Side-chain chemistry of a nanobody against a Streptomyces RNHCP domain

How can a binder cover scattered nonpolar side chains while satisfying the backbone and charged groups between them? This is the problem posed by a site of strands and loops on an RNHCP domain-containing protein from an unclassified Streptomyces. The structures and outcomes described here are all computed, and none has been checked by experiment.

The target sequence, possibly one domain of the protein: MLYTRRRHRGIPAATAVVLTTDTGHSLLVRCPYCQAQHIHQGGPYEPGYGLRRALCRLGAAYWTVPG

The starting nanobody (VHH): QVQLVESGGGPVEAGGSLRLSCAASGRTSSIYYMAWFRQAPGKEREFLSVLHIPYNPTSIADSVKGRFTMSRDPAKITVYLQMNGLKPEDTAVYYCAAARNNYYDDIDFSSDNYDWGQGTQVTVSS

Structure prediction before any mutation:
Amino acid sequence: MLYTRRRHRGIPAATAVVLTTDTGHSLLVRCPYCQAQHIHQGGPYEPGYGLRRALCRLGAAYWTVPG
Amino acid sequence: QVQLVESGGGPVEAGGSLRLSCAASGRTSSIYYMAWFRQAPGKEREFLSVLHIPYNPTSIADSVKGRFTMSRDPAKITVYLQMNGLKPEDTAVYYCAAARNNYYDDIDFSSDNYDWGQGTQVTVSS
């Protein structure tokens, strides 16, 4: 059986710029809804791409993906 | 759990200014975002501004850009919304909101991730 990667309908992707800090990573995105920059916490040892809530639009989300 | 208390609302003349404050208490060390929203009668809650606590950069909605500015107290988790050039269409209840950082994928987006204040009324007369 072919395993198909599940996609949430209507959830856009946003390319994240990875910022490395002394405590880990942060993900800088241009929000696909409001066009402003949002900063999300990434992982302590790796970028931590994945699903994030849109800060500007209640109930909205986007996939943070590598650039 | 975070408790948020807004203040500084009230009546103001068109063209005037107000400064709203929001003081956070309780489990404030987990706050990563503080935001301002507003809701006019019969309309949906509108995003105005968000501040990222660790880095202090802000984002502001285009509808109020140039008139509203968000800032914070460097000593405590208190944020401000400076509102200039007020217009009757700015009349609304203004809400402060706070959210924790969600590092892991959180696939349940059926509810928002903000803790909300009770709101403060701003009424702009012409």
């Amino acid at each position: 059986m072919l395993y198909t990667r599940r996609r949430h309908r209507g959830i856009p992707a946003a390319t994240a710029v990875v910022l490395t800090t002394d405590t880990g990573h942060s993900l800088l995105v241009r929000c696909p809804y409001c066009q402003a920059q949002h900063i999300h916490q990434g992982g302590p040892y790796e970028p931590g791409y994945g699903l994030r809530r849109a800060l500007c639009r209640l109930g909205a989300a986007y996939w943070t993906v590598p650039g | 759990q975070v408790q948020l208390v807004e203040s500084g609302g009230g009546p103001v003349e068109a063209g005037g200014s107000l400064r709203l404050s929001c003081a956070a208490s309780g489990r404030t060390s987990s706050i990563y975002y503080m935001a301002w929203f507003r809701q006019a009668p019969g309309k949906e809650r509108e995003f105005l501004s968000v501040l990222h606590i660790p880095y202090n950069p802000t984002s502001i909605a285009d509808s109020v850009k140039g008139r509203f500015t968000m800032s914070r107290d460097p000593a405590k988790i208190t944020v401000y919304l400076q509102m200039n050039g007020l217009k009757p269409e700015d009349t609304a209840v203004y809400y402060c909101a706070a959210a924790r950082n969600n590092y892991y994928d959180d696939i349940d987006f059926s509810s928002d991730n903000y803790d909300w204040g009770q709101g403060t009324q701003v009424t702009v007369s012409s």

Numbering is sequential along each chain and follows no antibody scheme. Every substitution is in the binder, and each mutant is compared with its parent, the best design so far.

1. What follows from Y to K at position 103 together with D to Y at position 112? Predicted binding is reduced, and the parent stays. In the parent's CDR3, Y103 lies over target G42, G43 and G48 and hydrogen-bonds to E46, while D112 only grazes target R53 and L58. The mutant cannot be placed reliably. Lysine may cover glycines less well than a flat ring does, but either substitution could be responsible.

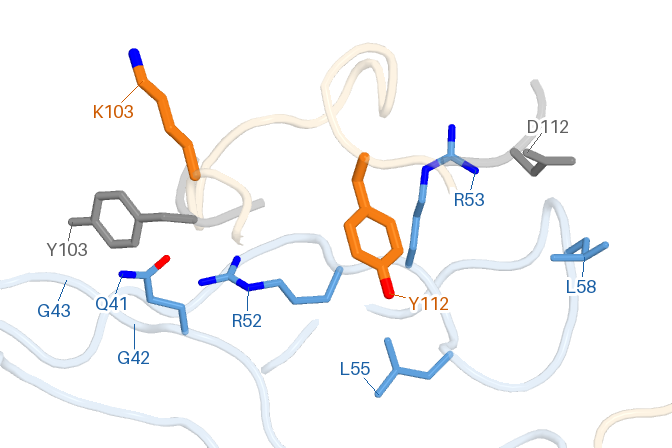
Y to K at position 103 and D to Y at position 112 near target G42, G43, R53 and L58, with old side chains gray, new ones orange and target residues blue. Only one of the repeated predictions is pictured each time, with dashes for its possible hydrogen bonds; the description keeps to bonds found in a majority of the models.

2. How does Y to F at position 55 fare alongside N to Y at position 113? The predicted effect is positive, and this mutant becomes the parent. In CDR2, Y55 hydrogen-bonds to target S26 and touches I39, whereas F55 has no persistent partner. Y113, like the asparagine it replaces, rests against target R53. Nearby, binder I107 gains target R52 and R53, and binder F109 trades L51 and R53 for G59. These contacts do not single out a cause.

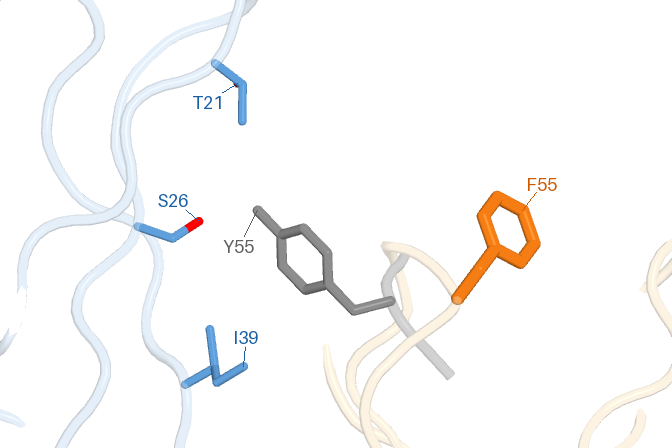
Y to F at position 55, with target T21, S26 and I39.

3. What about Y to H at position 103 with D to L at position 108? By the model, this mutant is far less likely to bind and is set aside. The parent's Y103 spans target Q41, G42, G43, G48 and R52, and the backbone of its D108 hydrogen-bonds to target R53. No dependable arrangement emerges for the mutant. A smaller ring or a disturbed loop might explain the loss.

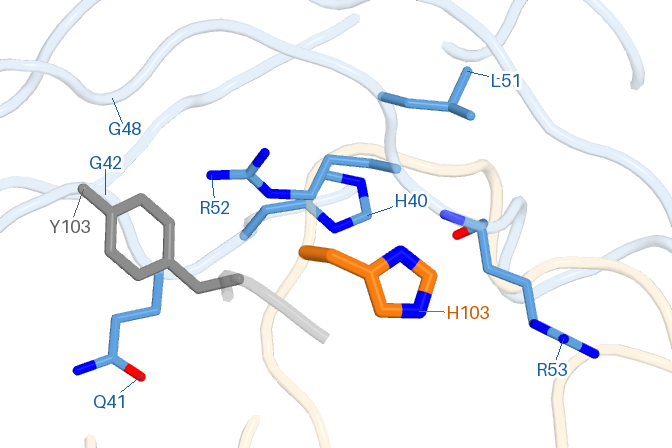
Y to H at position 103, laid onto the parent's pose, with target Q41, G42, G48 and R52.

4. What does Y to M at position 32 do? It is predicted to weaken binding, so Y32 stays. This CDR1 ring leans on target Q41, which methionine scarcely reaches. A flat ring probably supports the glutamine better than a flexible chain does, although contacts also shift around binder F55, F109 and Y113.

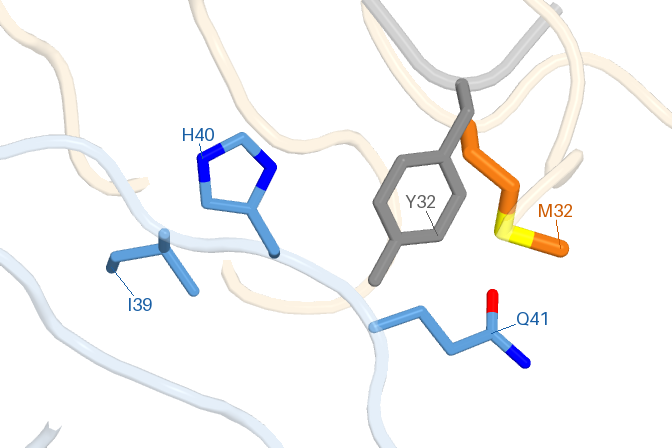
Y to M at position 32, with target I39, H40 and Q41.

5. How does Y to F at position 114 compare with the parent? The mutant is inferior by the score and is not kept. Both rings contact target L58, but only tyrosine hydrogen-bonds to the backbone of target L55. Removing the hydroxyl plausibly leaves that backbone without a partner, at some cost in this parent.

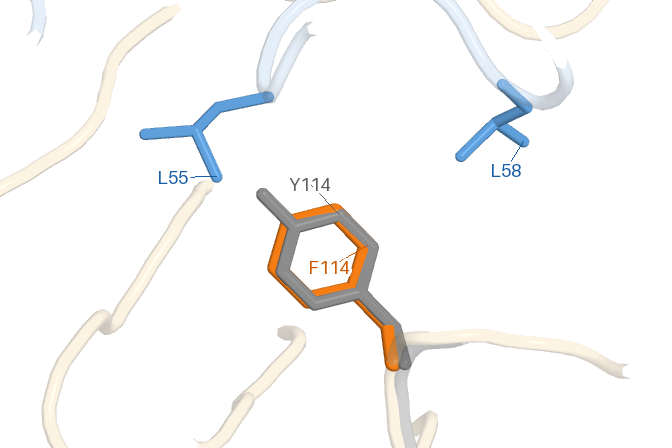
Y to F at position 114, with target L55 and L58.

6. What is the effect of P to F at position 57? Predicted binding is improved, and F57 is carried forward. Proline touches only target I39, while phenylalanine covers both Q37 and I39. Binder F55 also settles against target L19 and T21, though binder Y103 loses G48. The larger ring seems to extend a nonpolar CDR2 surface across the target's strands.

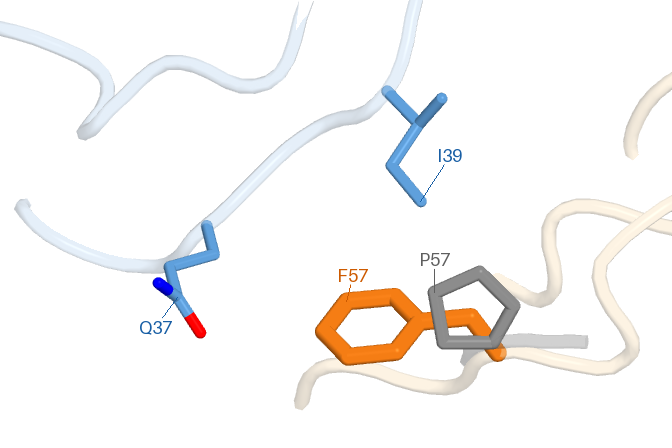
P to F at position 57, with target Q37 and I39.

7. What happens with Y to G at position 103 plus D to F at position 106? The predicted effect is strongly negative, and the parent stands. Its Y103 covers target Q41, G42 and G43 and hydrogen-bonds to E46, while its D106 merely brushes target R53. The mutant's placement is uncertain. Glycine removes the ring and may loosen CDR3, but the new phenylalanine could also contribute.

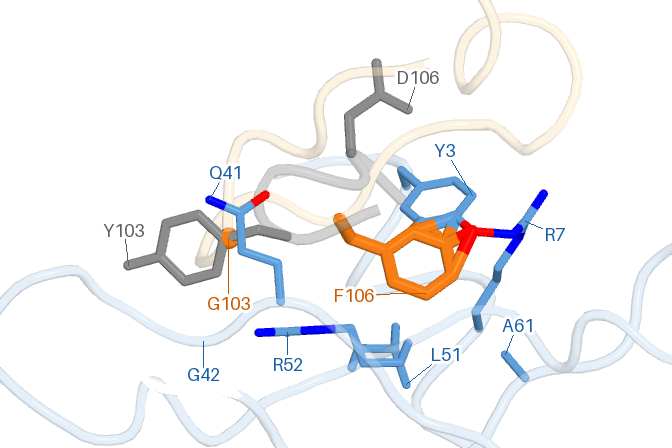
Y to G at position 103 and D to F at position 106, with target Q41, G42, L51 and R52.

8. With F57 now in the parent, what does Y to F at position 114 do? Predicted binding is essentially unchanged, and Y114 is retained. Again the ring keeps target L58 and loses the hydrogen bond to the L55 backbone. The contacts do not explain the difference from mutant 5, so this bond cannot be assumed to matter in every background.

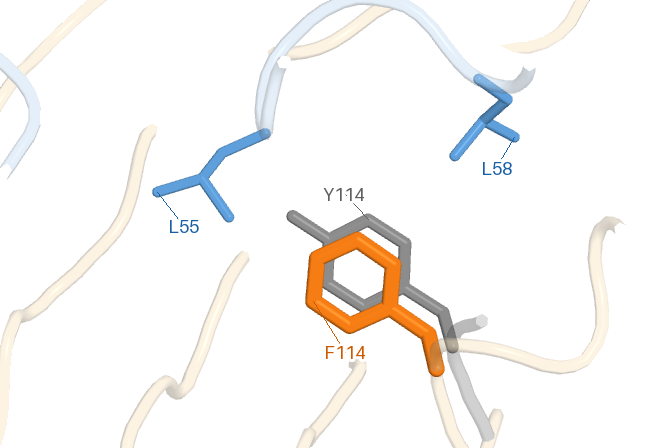
Y to F at position 114, beside target L55 and L58.

9. How do S to T at position 59 and N to Q at position 102 fare together? They are predicted to strengthen binding, and both enter the parent. T59 keeps serine's hydrogen bond to the target Q37 backbone and adds contact with A36, presumably through its methyl group. Q102 keeps the bond to the target R53 backbone and rests against that residue, giving up a bond to H40 and contact with R52. Binder Y104 also takes over target G42 and G43 from binder Y103. Either substitution may supply the gain.

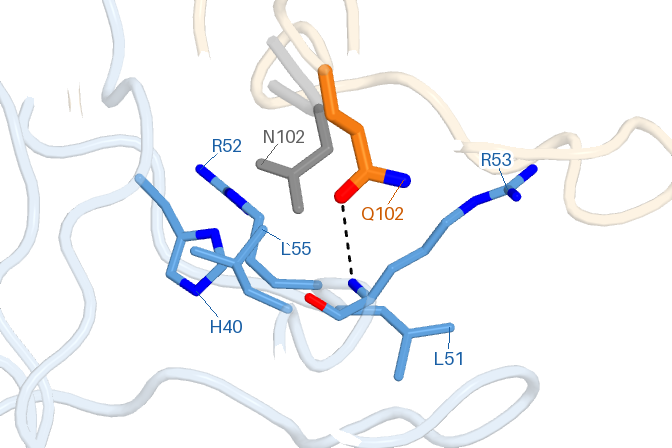
N to Q at position 102, with target H40, R52 and R53.

10. What comes of H to M at position 52 with Y to S at position 104? The model finds this mutant less likely to bind, and it is dropped. M52 adds target H38 and L55 to histidine's contact with I39. Y104, however, covers target G42, G43, P44 and G48, hydrogen-bonds to E46 and bonds through its backbone to R52, while serine only skims R52. Binder Y103 returns to G42 and G43, and binder F55 loses target L19 and T21. The missing ring probably outweighs anything methionine adds, though neither substitution is tested alone.

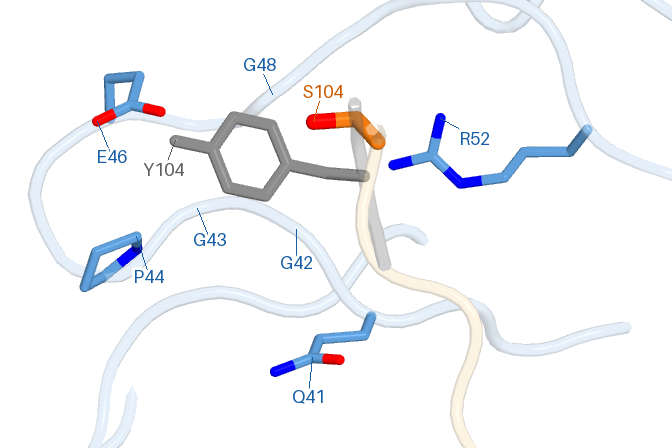
Y to S at position 104, with target G42, G43, P44, E46, G48 and R52.

11. What does F to G at position 55 change? Predicted binding is reduced, so F55 remains. In this parent its ring touches target L19, T21, S26 and I39, whereas glycine makes no lasting contact. Uncovering this partly nonpolar patch is a likely cost, and binder Y104 also loses target G42 and G43.

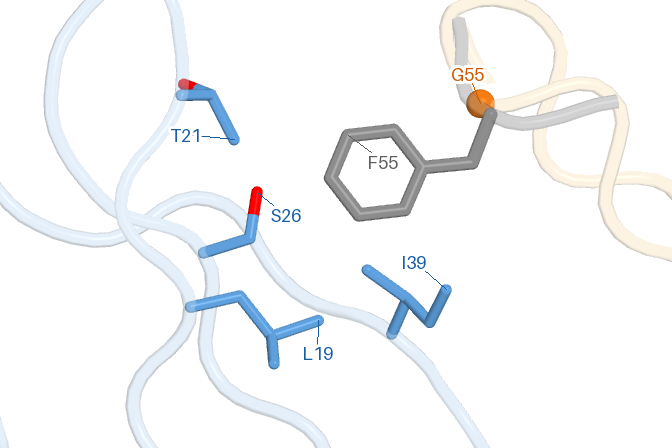
F to G at position 55, with target L19, T21, S26 and I39.

12. What results from I to A at position 107 with Y to N at position 113? The mutant is about level by the score, and the parent is kept. Neither I107 nor A107 engages the target consistently here. N113 still meets target R53 but lacks tyrosine's contact with L55. Unless opposing effects cancel, neither large side chain contributes much in this parent.

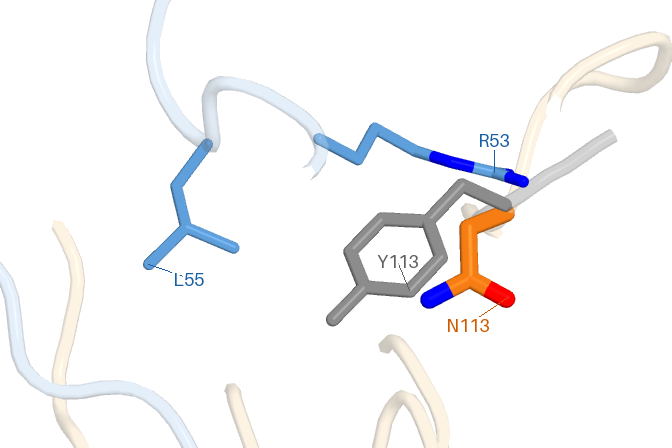
Y to N at position 113, with target R53 and L55.

13. How does T to R at position 59 combine with F to L at position 109? Predicted binding is greatly reduced, and neither is adopted. The parent's T59 meets target A36 and the Q37 backbone, and its F109 sits among target L51, R53 and A61. The model cannot settle how the mutant binds. Arginine may be too bulky, leucine may fill the ring's space poorly, or both.

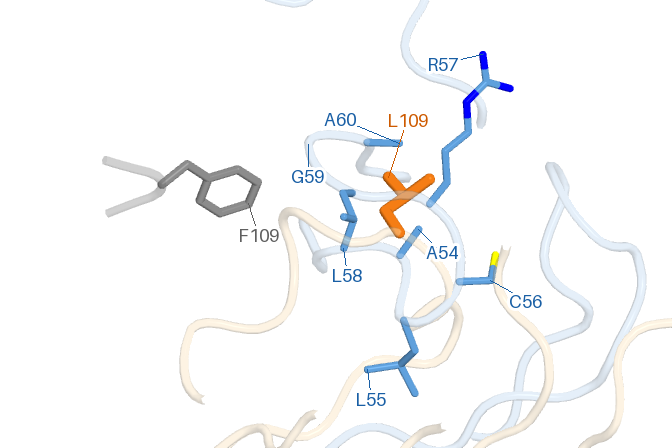
F to L at position 109, laid onto the parent's pose, with the target stretch from A54 to A60.

14. And F to D at position 109 alone? This mutant is far inferior by the score, so F109 stays. No trustworthy complex is obtained once the ring against target L51, R53 and A61 is gone. A nearby arginine might seem to invite aspartate, but these contacts are probably largely nonpolar, and burying a short, charged side chain would be costly.

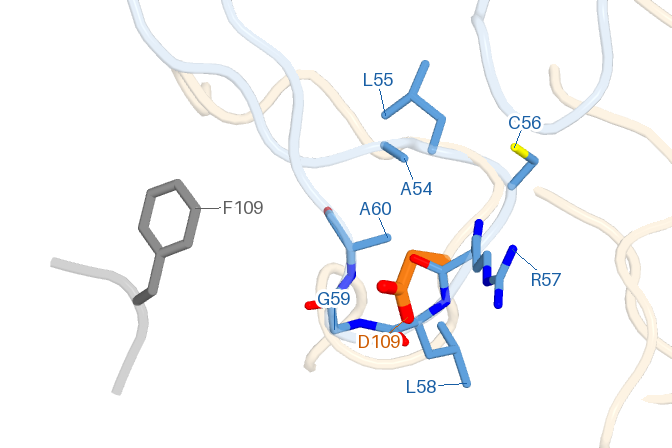
F to D at position 109, laid onto the parent's pose, with the target stretch from A54 to A60.

15. What follows from F to Y at position 55 with T to S at position 59? The predicted effect is negative, leaving the parent in place. Y55 keeps the ring's contacts and adds a hydrogen bond to target S26. S59 still bonds to the target Q37 backbone but loses A36. The missing methyl may matter, or the new bond may not repay the cost of stripping water from the hydroxyl.

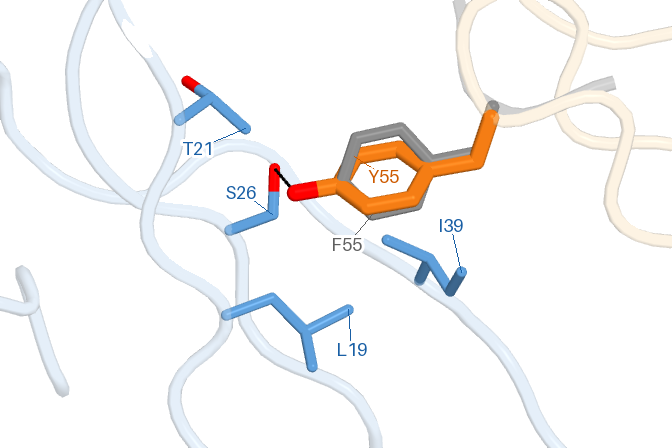
F to Y at position 55, with target L19, T21, S26 and I39.

16. What do F to Y at position 57 and D to E at position 108 do together? They are predicted to weaken binding sharply and are not kept. The parent's F57 covers target Q37 and I39, and its D108 backbone bonds to target R53. The mutant has no reliable placement, so contacts cannot show whether the added hydroxyl or the longer acid is responsible.

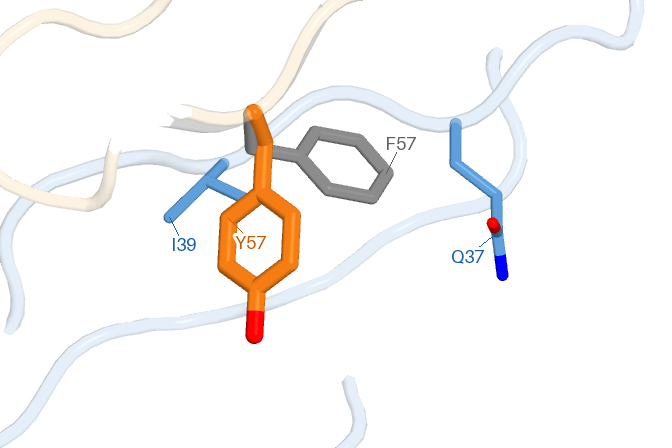
F to Y at position 57, laid onto the parent's pose, with target Q37 and I39.

The best design overall is mutant 9, which carries Y to F at position 55, P to F at position 57, S to T at position 59, N to Q at position 102 and N to Y at position 113. It is far superior to the start by the score, and its interface is predicted with moderate confidence.

Its sequence: QVQLVESGGGPVEAGGSLRLSCAASGRTSSIYYMAWFRQAPGKEREFLSVLHIPFNFTTIADSVKGRFTMSRDPAKITVYLQMNGLKPEDTAVYYCAAARNQYYDDIDFSSDYYDWGQGTQVTVSS

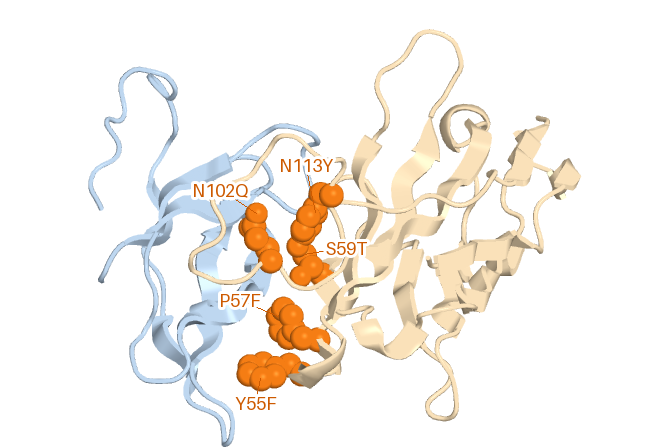
The whole final complex, with the target pale blue, the binder pale orange and the side chains that differ from the start as orange spheres.

For this target, the predictions favor aromatic cover supported by hydrogen bonds to the backbone. In CDR2 they favor phenylalanines at 55 and 57 around target I39, and threonine at 59 beside target A36 and Q37. In CDR3 they favor F109 against target L51, R53 and A61, and tyrosines at 103 and 104 along the glycine-rich stretch, with Q102 and the D108 backbone bonding to target R53. The evidence for positions 59, 102, 103, 104 and 108 comes only from paired substitutions. Binder Y32 is preferred to methionine, the Y114 hydroxyl helps in one background but not another, and positions 107 and 113 appear tolerant. The predictions argue against removing the rings at 55, 103 or 104, placing an acid at 109, or assuming that a conservative substitution or an extra hydrogen bond is harmless.